# Antibody Fv design against a bacterial DUF6957 family protein

Target, a bacterial DUF6957 family protein or possibly one domain of it: MSTPTEALNGLDLCVQEAADLVEREYGPGQRWCLVKHWTMLTVAGVGQPLLYAETVIHDSAGRFAQGEWVRTSPAVEPPANGLFRTRNTLYILNGPGAAASTTPQVVLSLH

Starting Fv, numbered sequentially along each chain: VH: QVQLQQSGPELVKPGASVKISCKASGYTFTNLSISWVKQRPGEGPEWIGRIYPKEPDASSTGKFKDKATLTADKSSNTAYIHLSSLTSEDSAVYFCARVYIHLFLSYWGQGTTLTVSS VL: DIQMTQSPASLSASVGEAVTITCRLSENDFTLAAWYQQKQGKSPQLLVYRFDSLAEGVPSRFSGSGSGTQFSLKINSLQPEDFGTYYCQHFDDDDYTFGGGTKLEIK

This is the structural model for those sequences.
């Protein structure tokens, strides 16, 4: 079961600007991933949202090729300021995105 | 096309260190990370960590944080795992592997057998 | 931490039989899952990714199913080349966790 989406806006950073922000605010060892066309998903029964992004722009850990999609584990803190943090990775949300509520089944089918 | 060629077997004494290599070909070495996996005889694979040559960025699980150091040499397209303070528990086959799609490891090196004996 | 249990640890079967191997997670972390086959002395080989997608070249007698906290690998009509060890794998926030394995032996 899904609900209507809510339009949101992220940041507007190139790869170098994202790298500079991360190094300045979090230090040179912080893993990060710049994404676009993203949706924050509030999942029934889960206390923090998940992130689905259609397009990875850059992944500092080399986990994804450019242009691949990503679906994350739940955030470890409430997302804010165009940032979405999982246990291992800081996601930087570029351009327009959305928030939606959904079910575990719908989330597990995303790819 | 993608190939990962590992260095040959190692026989070392306790307390020593060893460096195992993984030479990559068939893709742009700096585009994706290489993972390292340990497998002791009769046991399942155990993921050690990954090295992304471009940044570079390396990380390993807490269990291996003080045991393994992951590096890469962009000029030779080679990733390395350095294992220190060796004990018999470090005797295993070590594999390098690279992602295929969405983190799934499809390209594996042939493995390097490490034997730590006194 | 999410606990993963692969069962059974070993399995004996004859050529032509069907077998099922299962992995269970203690909770749903919405991660993806995979199955690997390993022959003695060789590296693991990816069989199934994203729960039910067959890797290139894998015969249709292999199938993956499930999602969330339980996922399975089924092998229909076992062939001699299918004997070996099978591992499930899931991600702990994009880090790799492998199951303990299922050794599939000829009966």

All structures and binding effects described here were predicted by computation, and none was measured in an experiment.

1. The first candidate was heavy Tyr52Glu/light Asp93Ser. Heavy Tyr52, in CDR-H2, lay against target Ser60, Ala61 and Gly62, while light Asp93, in CDR-L3, hydrogen-bonded to target Ser73, Thr86, Arg87 and Asn88. Predicted affinity fell sharply, and the starting design remained the parent sequence. No reliable pose emerged. Losing the aromatic ring, the carboxylate or both may have been responsible.

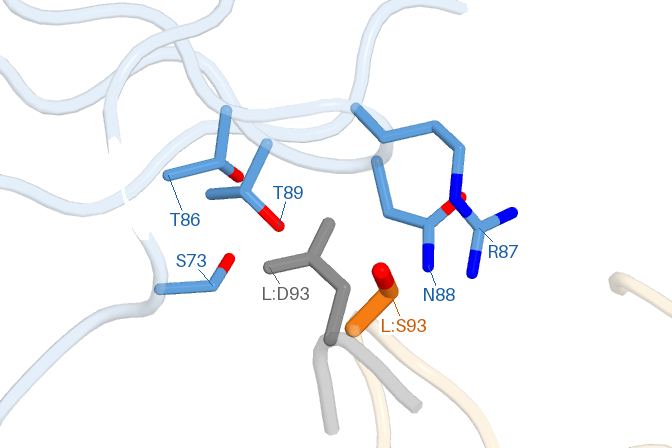
Light Asp93Ser laid onto the parent's pose, with the old side chain in gray, the new one in orange and target Ser73, Thr86, Arg87 and Asn88 in blue. Dashes in these pictures mark polar contacts in a single prediction; the description keeps to bonds found in a majority of the models.

2. Heavy Val99Ala/light Asp92Thr changed a CDR-H3 valine that grazed target Arg63 and a CDR-L3 aspartate that held target Arg87 through a salt bridge and a backbone hydrogen bond. Predicted affinity fell, and the pair was dropped. Neither new residue kept a steady contact with the target. The lost charge pair was a likely cause, although heavy Asp57 gained a salt bridge to target Arg31.

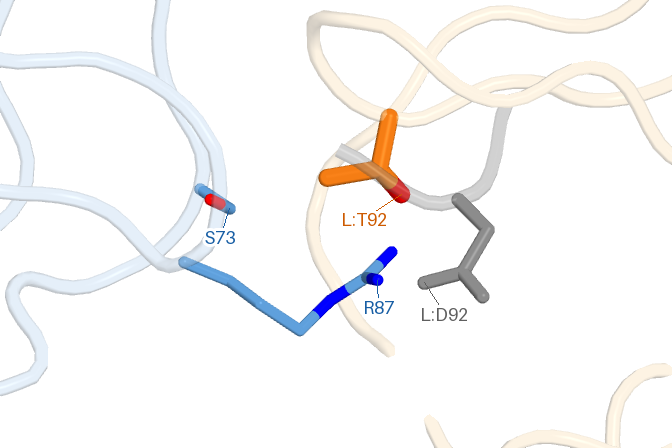
Light Asp92Thr beside target Ser73 and Arg87.

3. This candidate carried heavy Leu32Trp/light Phe30Ile. Heavy Leu32, in CDR-H1, brushed target Gly62, Phe64 and Ala65. Light Phe30, in CDR-L1, sat in a hydrophobic patch of target Val43, Val46, Leu50, Pro104, Val107 and Leu108, with its backbone bonded to target Arg71. A large fall in predicted affinity left the parent sequence in place. The complex could not be modelled with confidence. Tryptophan may have been too bulky, or branched isoleucine a poor substitute for a flat ring.

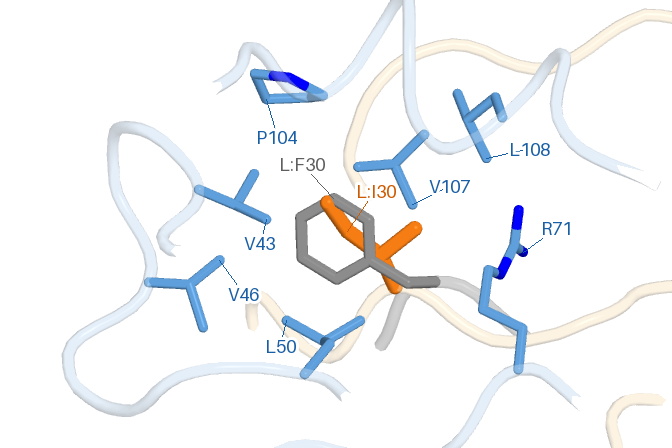
Light Phe30Ile among target Val43, Val46, Leu50, Pro104, Val107 and Leu108.

4. Heavy Ser33His/light Asp92Glu enlarged two residues. The CDR-H1 serine hydrogen-bonded to the backbone of target Gly62 through both its own backbone and its hydroxyl, and the aspartate paired with target Arg87. Predicted affinity fell steeply, so neither mutation was kept. There was no dependable pose to inspect. Since glutamate preserved the charge, crowding by histidine at a close backbone contact seemed the likelier cause, but it was not tested alone.

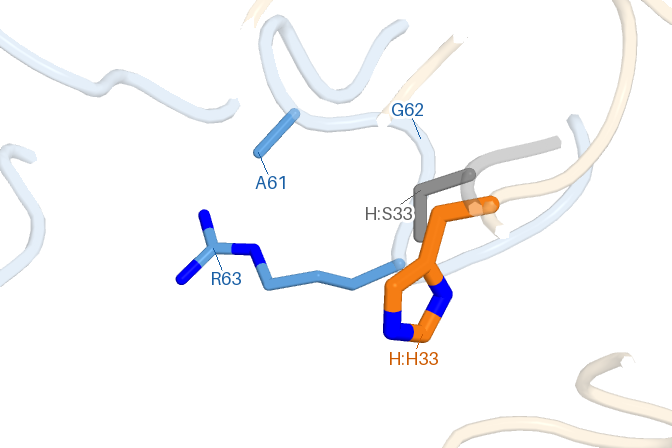
Heavy Ser33His next to target Ala61, Gly62 and Arg63.

5. Heavy Asp57Glu/light Asp93Pro altered a CDR-H2 residue in marginal contact with target Arg31, Ser60 and Ala61, along with the aspartate bonded to target Ser73 and the Thr86 to Asn88 loop. Predicted affinity fell and the parent sequence stood. The resulting pose was uncertain. Proline has neither a polar side chain nor a backbone amide hydrogen, so it plausibly disrupted the CDR-L3 hydrogen bonds.

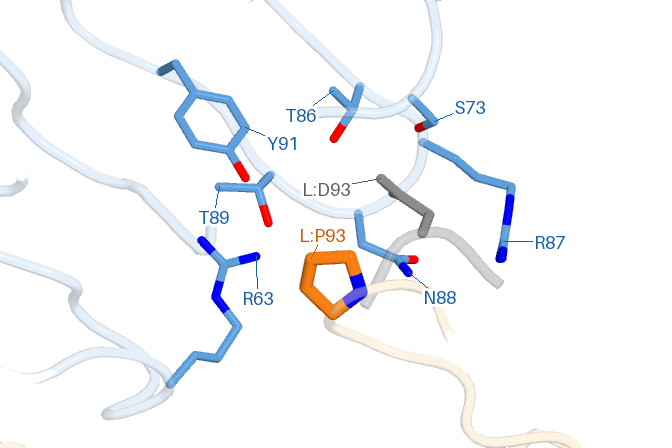
Light Asp93Pro laid onto the parent's pose, near target Ser73, Thr86, Arg87 and Asn88.

6. Heavy Lys54Pro replaced a CDR-H2 lysine that only just reached target His58. Predicted affinity rose, and this candidate became the parent sequence. The proline made no stable target contact, while elsewhere light Phe30 added packing against target Pro74. The local contacts did not explain the gain; an effect on loop shape or the removal of an unhelpful charge was possible.

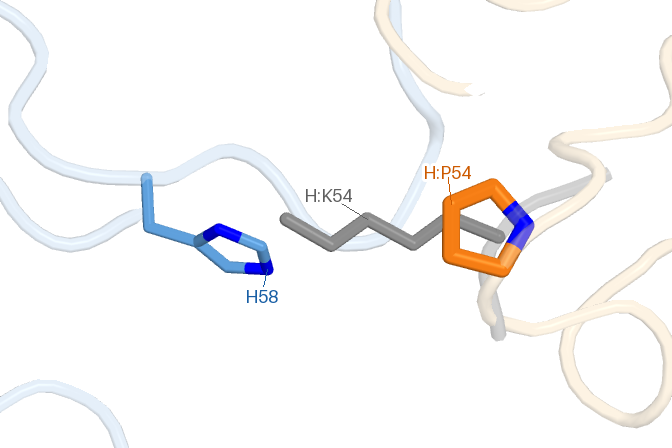
Heavy Lys54Pro with target His58.

7. Light Asp93Glu added one methylene to the side chain that hydrogen-bonded to target Ser73, Thr86 and Asn88 and to the backbone of target Arg87 and Asn88. Predicted affinity fell, and aspartate was retained. The glutamate bonded to target Thr86, Tyr91 and the Ser73 backbone and rested against target Thr72, but no longer engaged target Arg87 or Asn88. With charge unchanged, the extra length apparently carried the carboxylate away from that loop.

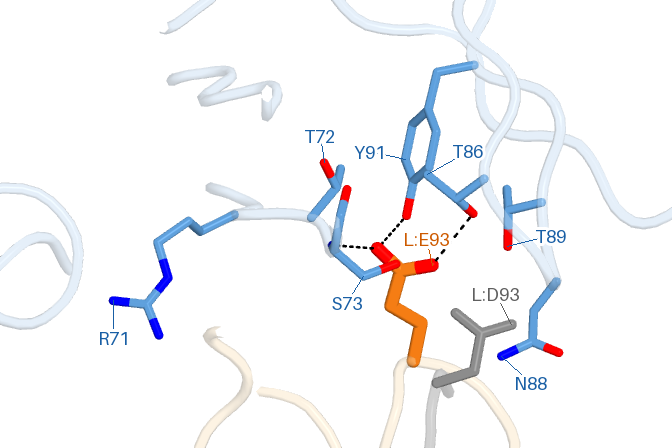
Light Asp93Glu near target Thr72, Ser73, Thr86, Asn88 and Tyr91, with the parent laid onto the new pose.

8. Light Phe30Met/Thr31Pro changed neighbours in CDR-L1. The phenylalanine occupied the hydrophobic patch around target Leu50 and Val107, and the threonine lightly touched target Arg71 and Ser73. The candidate was set aside after predicted affinity fell. Methionine kept the ring's contacts except target Pro74, and proline only skimmed the target. Some new packing appeared nearby, but hydrogen bonds from heavy Glu55 to target His58 and from light Asp92 to target Arg87 disappeared. A flexible side chain may have filled the patch less well, or proline may have shifted the loop.

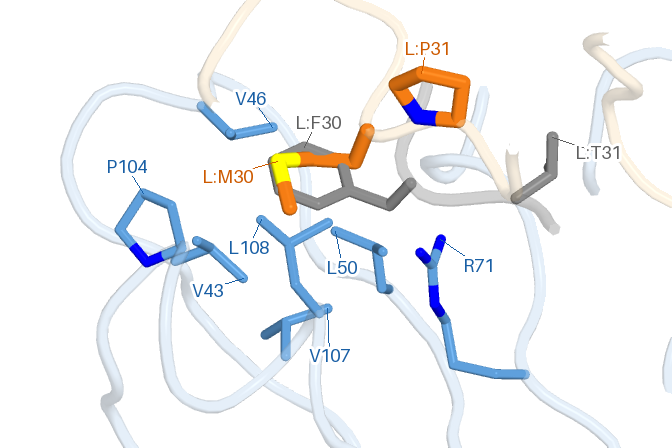
Light Phe30Met/Thr31Pro with target Val46, Leu50, Arg71, Pro104, Val107 and Leu108.

9. Heavy Pro54Gly/Val99Lys replaced the proline, which had no steady partner, and the valine at the edge of target Arg63. Predicted affinity rose, and both mutations entered the parent sequence. Heavy Lys99 formed a salt bridge with target Glu68, while the glycine made no lasting contact and heavy His102 lost its hydrogen bond to the backbone of target Trp69. The new charge pair was a plausible source of the gain, though its effect could not be separated from that of glycine.

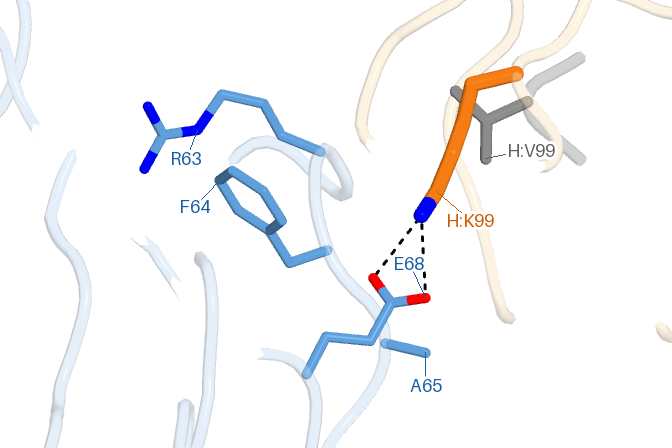
Heavy Val99Lys with target Arg63, Phe64, Ala65 and Glu68.

10. Heavy Leu32Thr put a smaller, polar residue where leucine now packed against target Phe64. Predicted affinity fell by a wide margin, and leucine stayed. Threonine made only a glancing contact with target Gly62, and heavy Arg50 came away from target Ala61. This single mutation suggested that hydrophobic cover of the target Phe64 ring mattered a great deal and that threonine was too short to supply it.

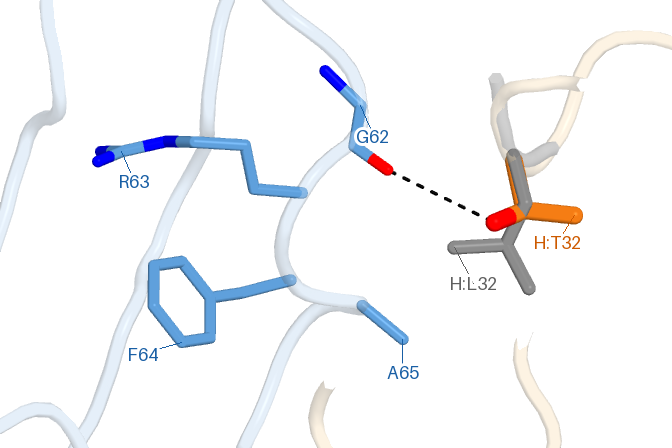
Heavy Leu32Thr beside target Gly62, Arg63, Phe64 and Ala65.

11. Heavy Leu105Phe/light Asp93Glu changed a CDR-H3 leucine without a steady target contact and the aspartate bonded to target Thr86, Arg87 and Asn88. Predicted affinity fell, leaving the parent sequence unchanged. The phenylalanine found no partner either. The glutamate turned toward target Thr72 and Ser73, keeping target Thr86, and heavy His102 and Leu103 lost their packing on target Trp69 and Arg63, respectively. The result was consistent with the length mismatch inferred for candidate 7.

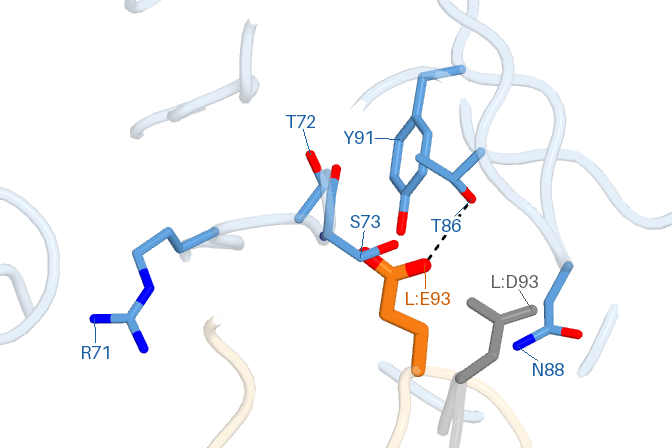
Light Asp93Glu among target Thr72, Ser73, Thr86 and Asn88, with the parent superimposed on the new pose.

12. Heavy Ser33Gly/Leu103Val trimmed the serine bonded to target Gly62 and a CDR-H3 leucine that lay across target Arg63 and Phe64. Predicted affinity fell, and both mutations were discarded. Glycine preserved the backbone-to-backbone bond but lacked the hydroxyl bond and the packing, while valine reached only target Phe64. Either shortening could have loosened the fit against this target loop.

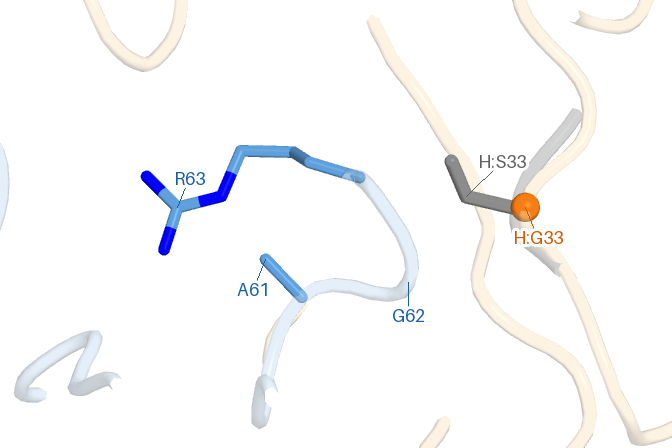
Heavy Ser33Gly next to target Ala61, Gly62 and Arg63.

13. Heavy Tyr52Phe/Ile101Glu removed the hydroxyl from the ring covering target Ser60, Ala61 and Gly62, and placed an acid at a CDR-H3 position with no steady target contact. With a rise in predicted affinity, this candidate became the parent sequence. Phenylalanine covered the same three residues, suggesting that the hydroxyl was dispensable, and glutamate found no stable partner. Light Thr31 gained a backbone hydrogen bond to target Arg71, while light Asp94 and Asp95 lost bonds to target Tyr91 and Asn88. These contacts did not clearly account for the gain.

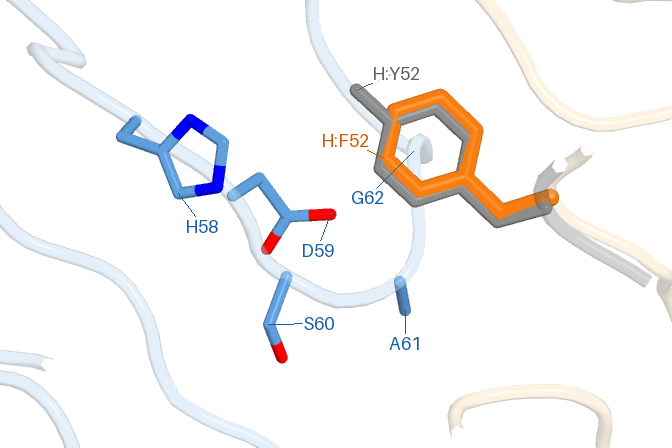
Heavy Tyr52Phe along target His58, Asp59, Ser60, Ala61 and Gly62.

14. Heavy Glu55Met/light Leu32Phe replaced a CDR-H2 glutamate that hydrogen-bonded to target His58 and touched target Ser60, and a CDR-L1 leucine resting on target Trp69. Predicted affinity held about level, so the parent sequence was kept. Methionine packed against target His58 and Ser60 without the hydrogen bond, and phenylalanine spread over target Trp69, Arg71 and His111. Light Thr31 lost its bond to target Arg71. Added packing may have roughly balanced the lost hydrogen bonds.

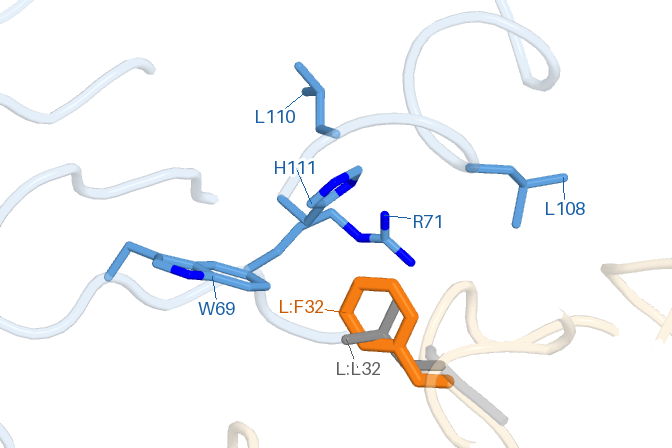
Light Leu32Phe with target Trp69, Arg71 and His111.

15. Light Asp93Glu was made alone in the current parent sequence, where the aspartate bonded to target Ser73, Thr86 and Asn88 and lay against target Arg87. Predicted affinity fell, and the mutation was not adopted. Glutamate again traded target Arg87 and Asn88 for target Thr72 and Tyr91, and heavy Leu32 lost its packing on target Phe64. The longer side chain may therefore have disturbed the seating of both chains.

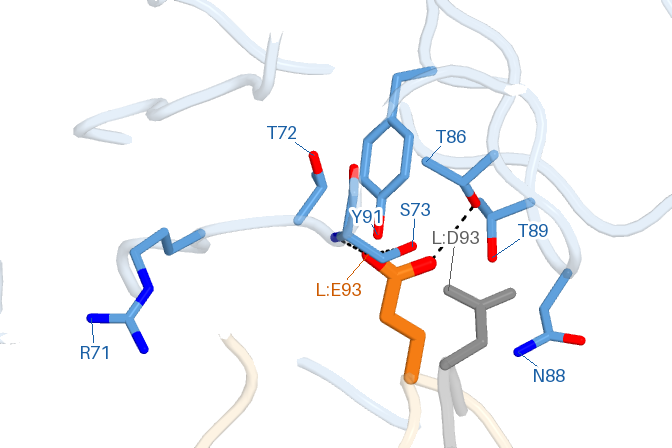
Light Asp93Glu near target Thr72, Ser73, Thr86, Asn88 and Tyr91.

16. Heavy Glu55Asn/light Asp93Glu changed the glutamate contacting target His58 and Ser60 and the aspartate bonded to target Ser73, Thr86 and Asn88. Predicted affinity fell, and the parent sequence remained. Asparagine bonded to the backbone of target Ser60 instead of to target His58, and the new glutamate shifted toward target Thr72 and Tyr91. The salt bridge from light Asp92 to target Arg87 was lost, as was heavy Leu32 packing on target Phe64. Light Asp93Glu alone had been enough to lower predicted affinity, so the asparagine's effect was unresolved.

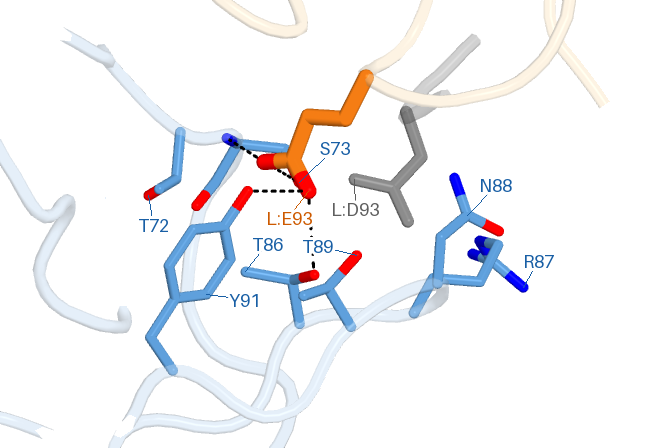
Light Asp93Glu with target Thr72, Ser73, Thr86, Arg87, Asn88 and Tyr91.

The best design overall was candidate 13, with predicted affinity far above that of the start and a confidently modelled interface. It carried heavy Tyr52Phe/Lys54Gly/Val99Lys/Ile101Glu and an unchanged light chain.

Final sequence: VH: QVQLQQSGPELVKPGASVKISCKASGYTFTNLSISWVKQRPGEGPEWIGRIFPGEPDASSTGKFKDKATLTADKSSNTAYIHLSSLTSEDSAVYFCARKYEHLFLSYWGQGTTLTVSS VL: DIQMTQSPASLSASVGEAVTITCRLSENDFTLAAWYQQKQGKSPQLLVYRFDSLAEGVPSRFSGSGSGTQFSLKINSLQPEDFGTYYCQHFDDDDYTFGGGTKLEIK

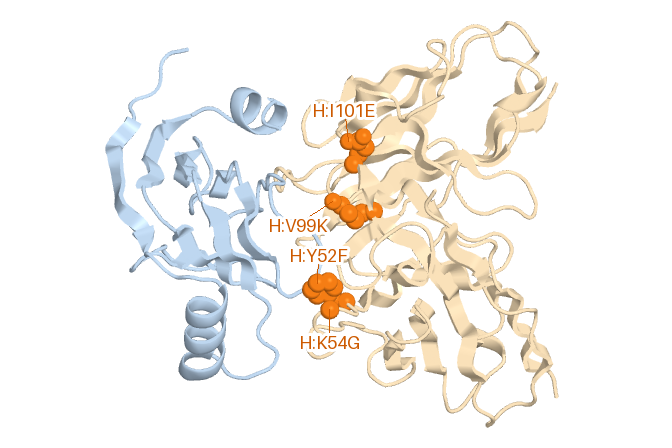
The final complex, with the target in pale blue, the binder in pale orange and the side chains that differ from the start as orange spheres.

On the heavy chain, the predictions favored a close fit to the target loop from Ser60 to Ala65: an aromatic ring at heavy 52, a small hydrogen-bonding serine at heavy 33, and leucines at heavy 32 and 103 against target Phe64. They also favored the candidate with lysine at heavy 99, opposite target Glu68. Replacing heavy Lys54 helped without adding a direct contact, while the separate value of heavy Glu101 remained unknown.

On the light chain, they favored phenylalanine at light 30 in the target's hydrophobic patch and short acidic side chains in CDR-L3. Light Asp92 and Asp94 paired with target Arg87 and Arg63, and light Asp93 bonded to target Ser73, Thr86 and Asn88. The clearest changes to avoid were lengthening light 93 to glutamate and shrinking heavy 32 to threonine. On the weaker evidence of paired mutations, the predictions also disfavored other replacements at those two positions, an acid at heavy 52, a shorter side chain at heavy 103, and replacing heavy Ser33, light Phe30 or light Asp92.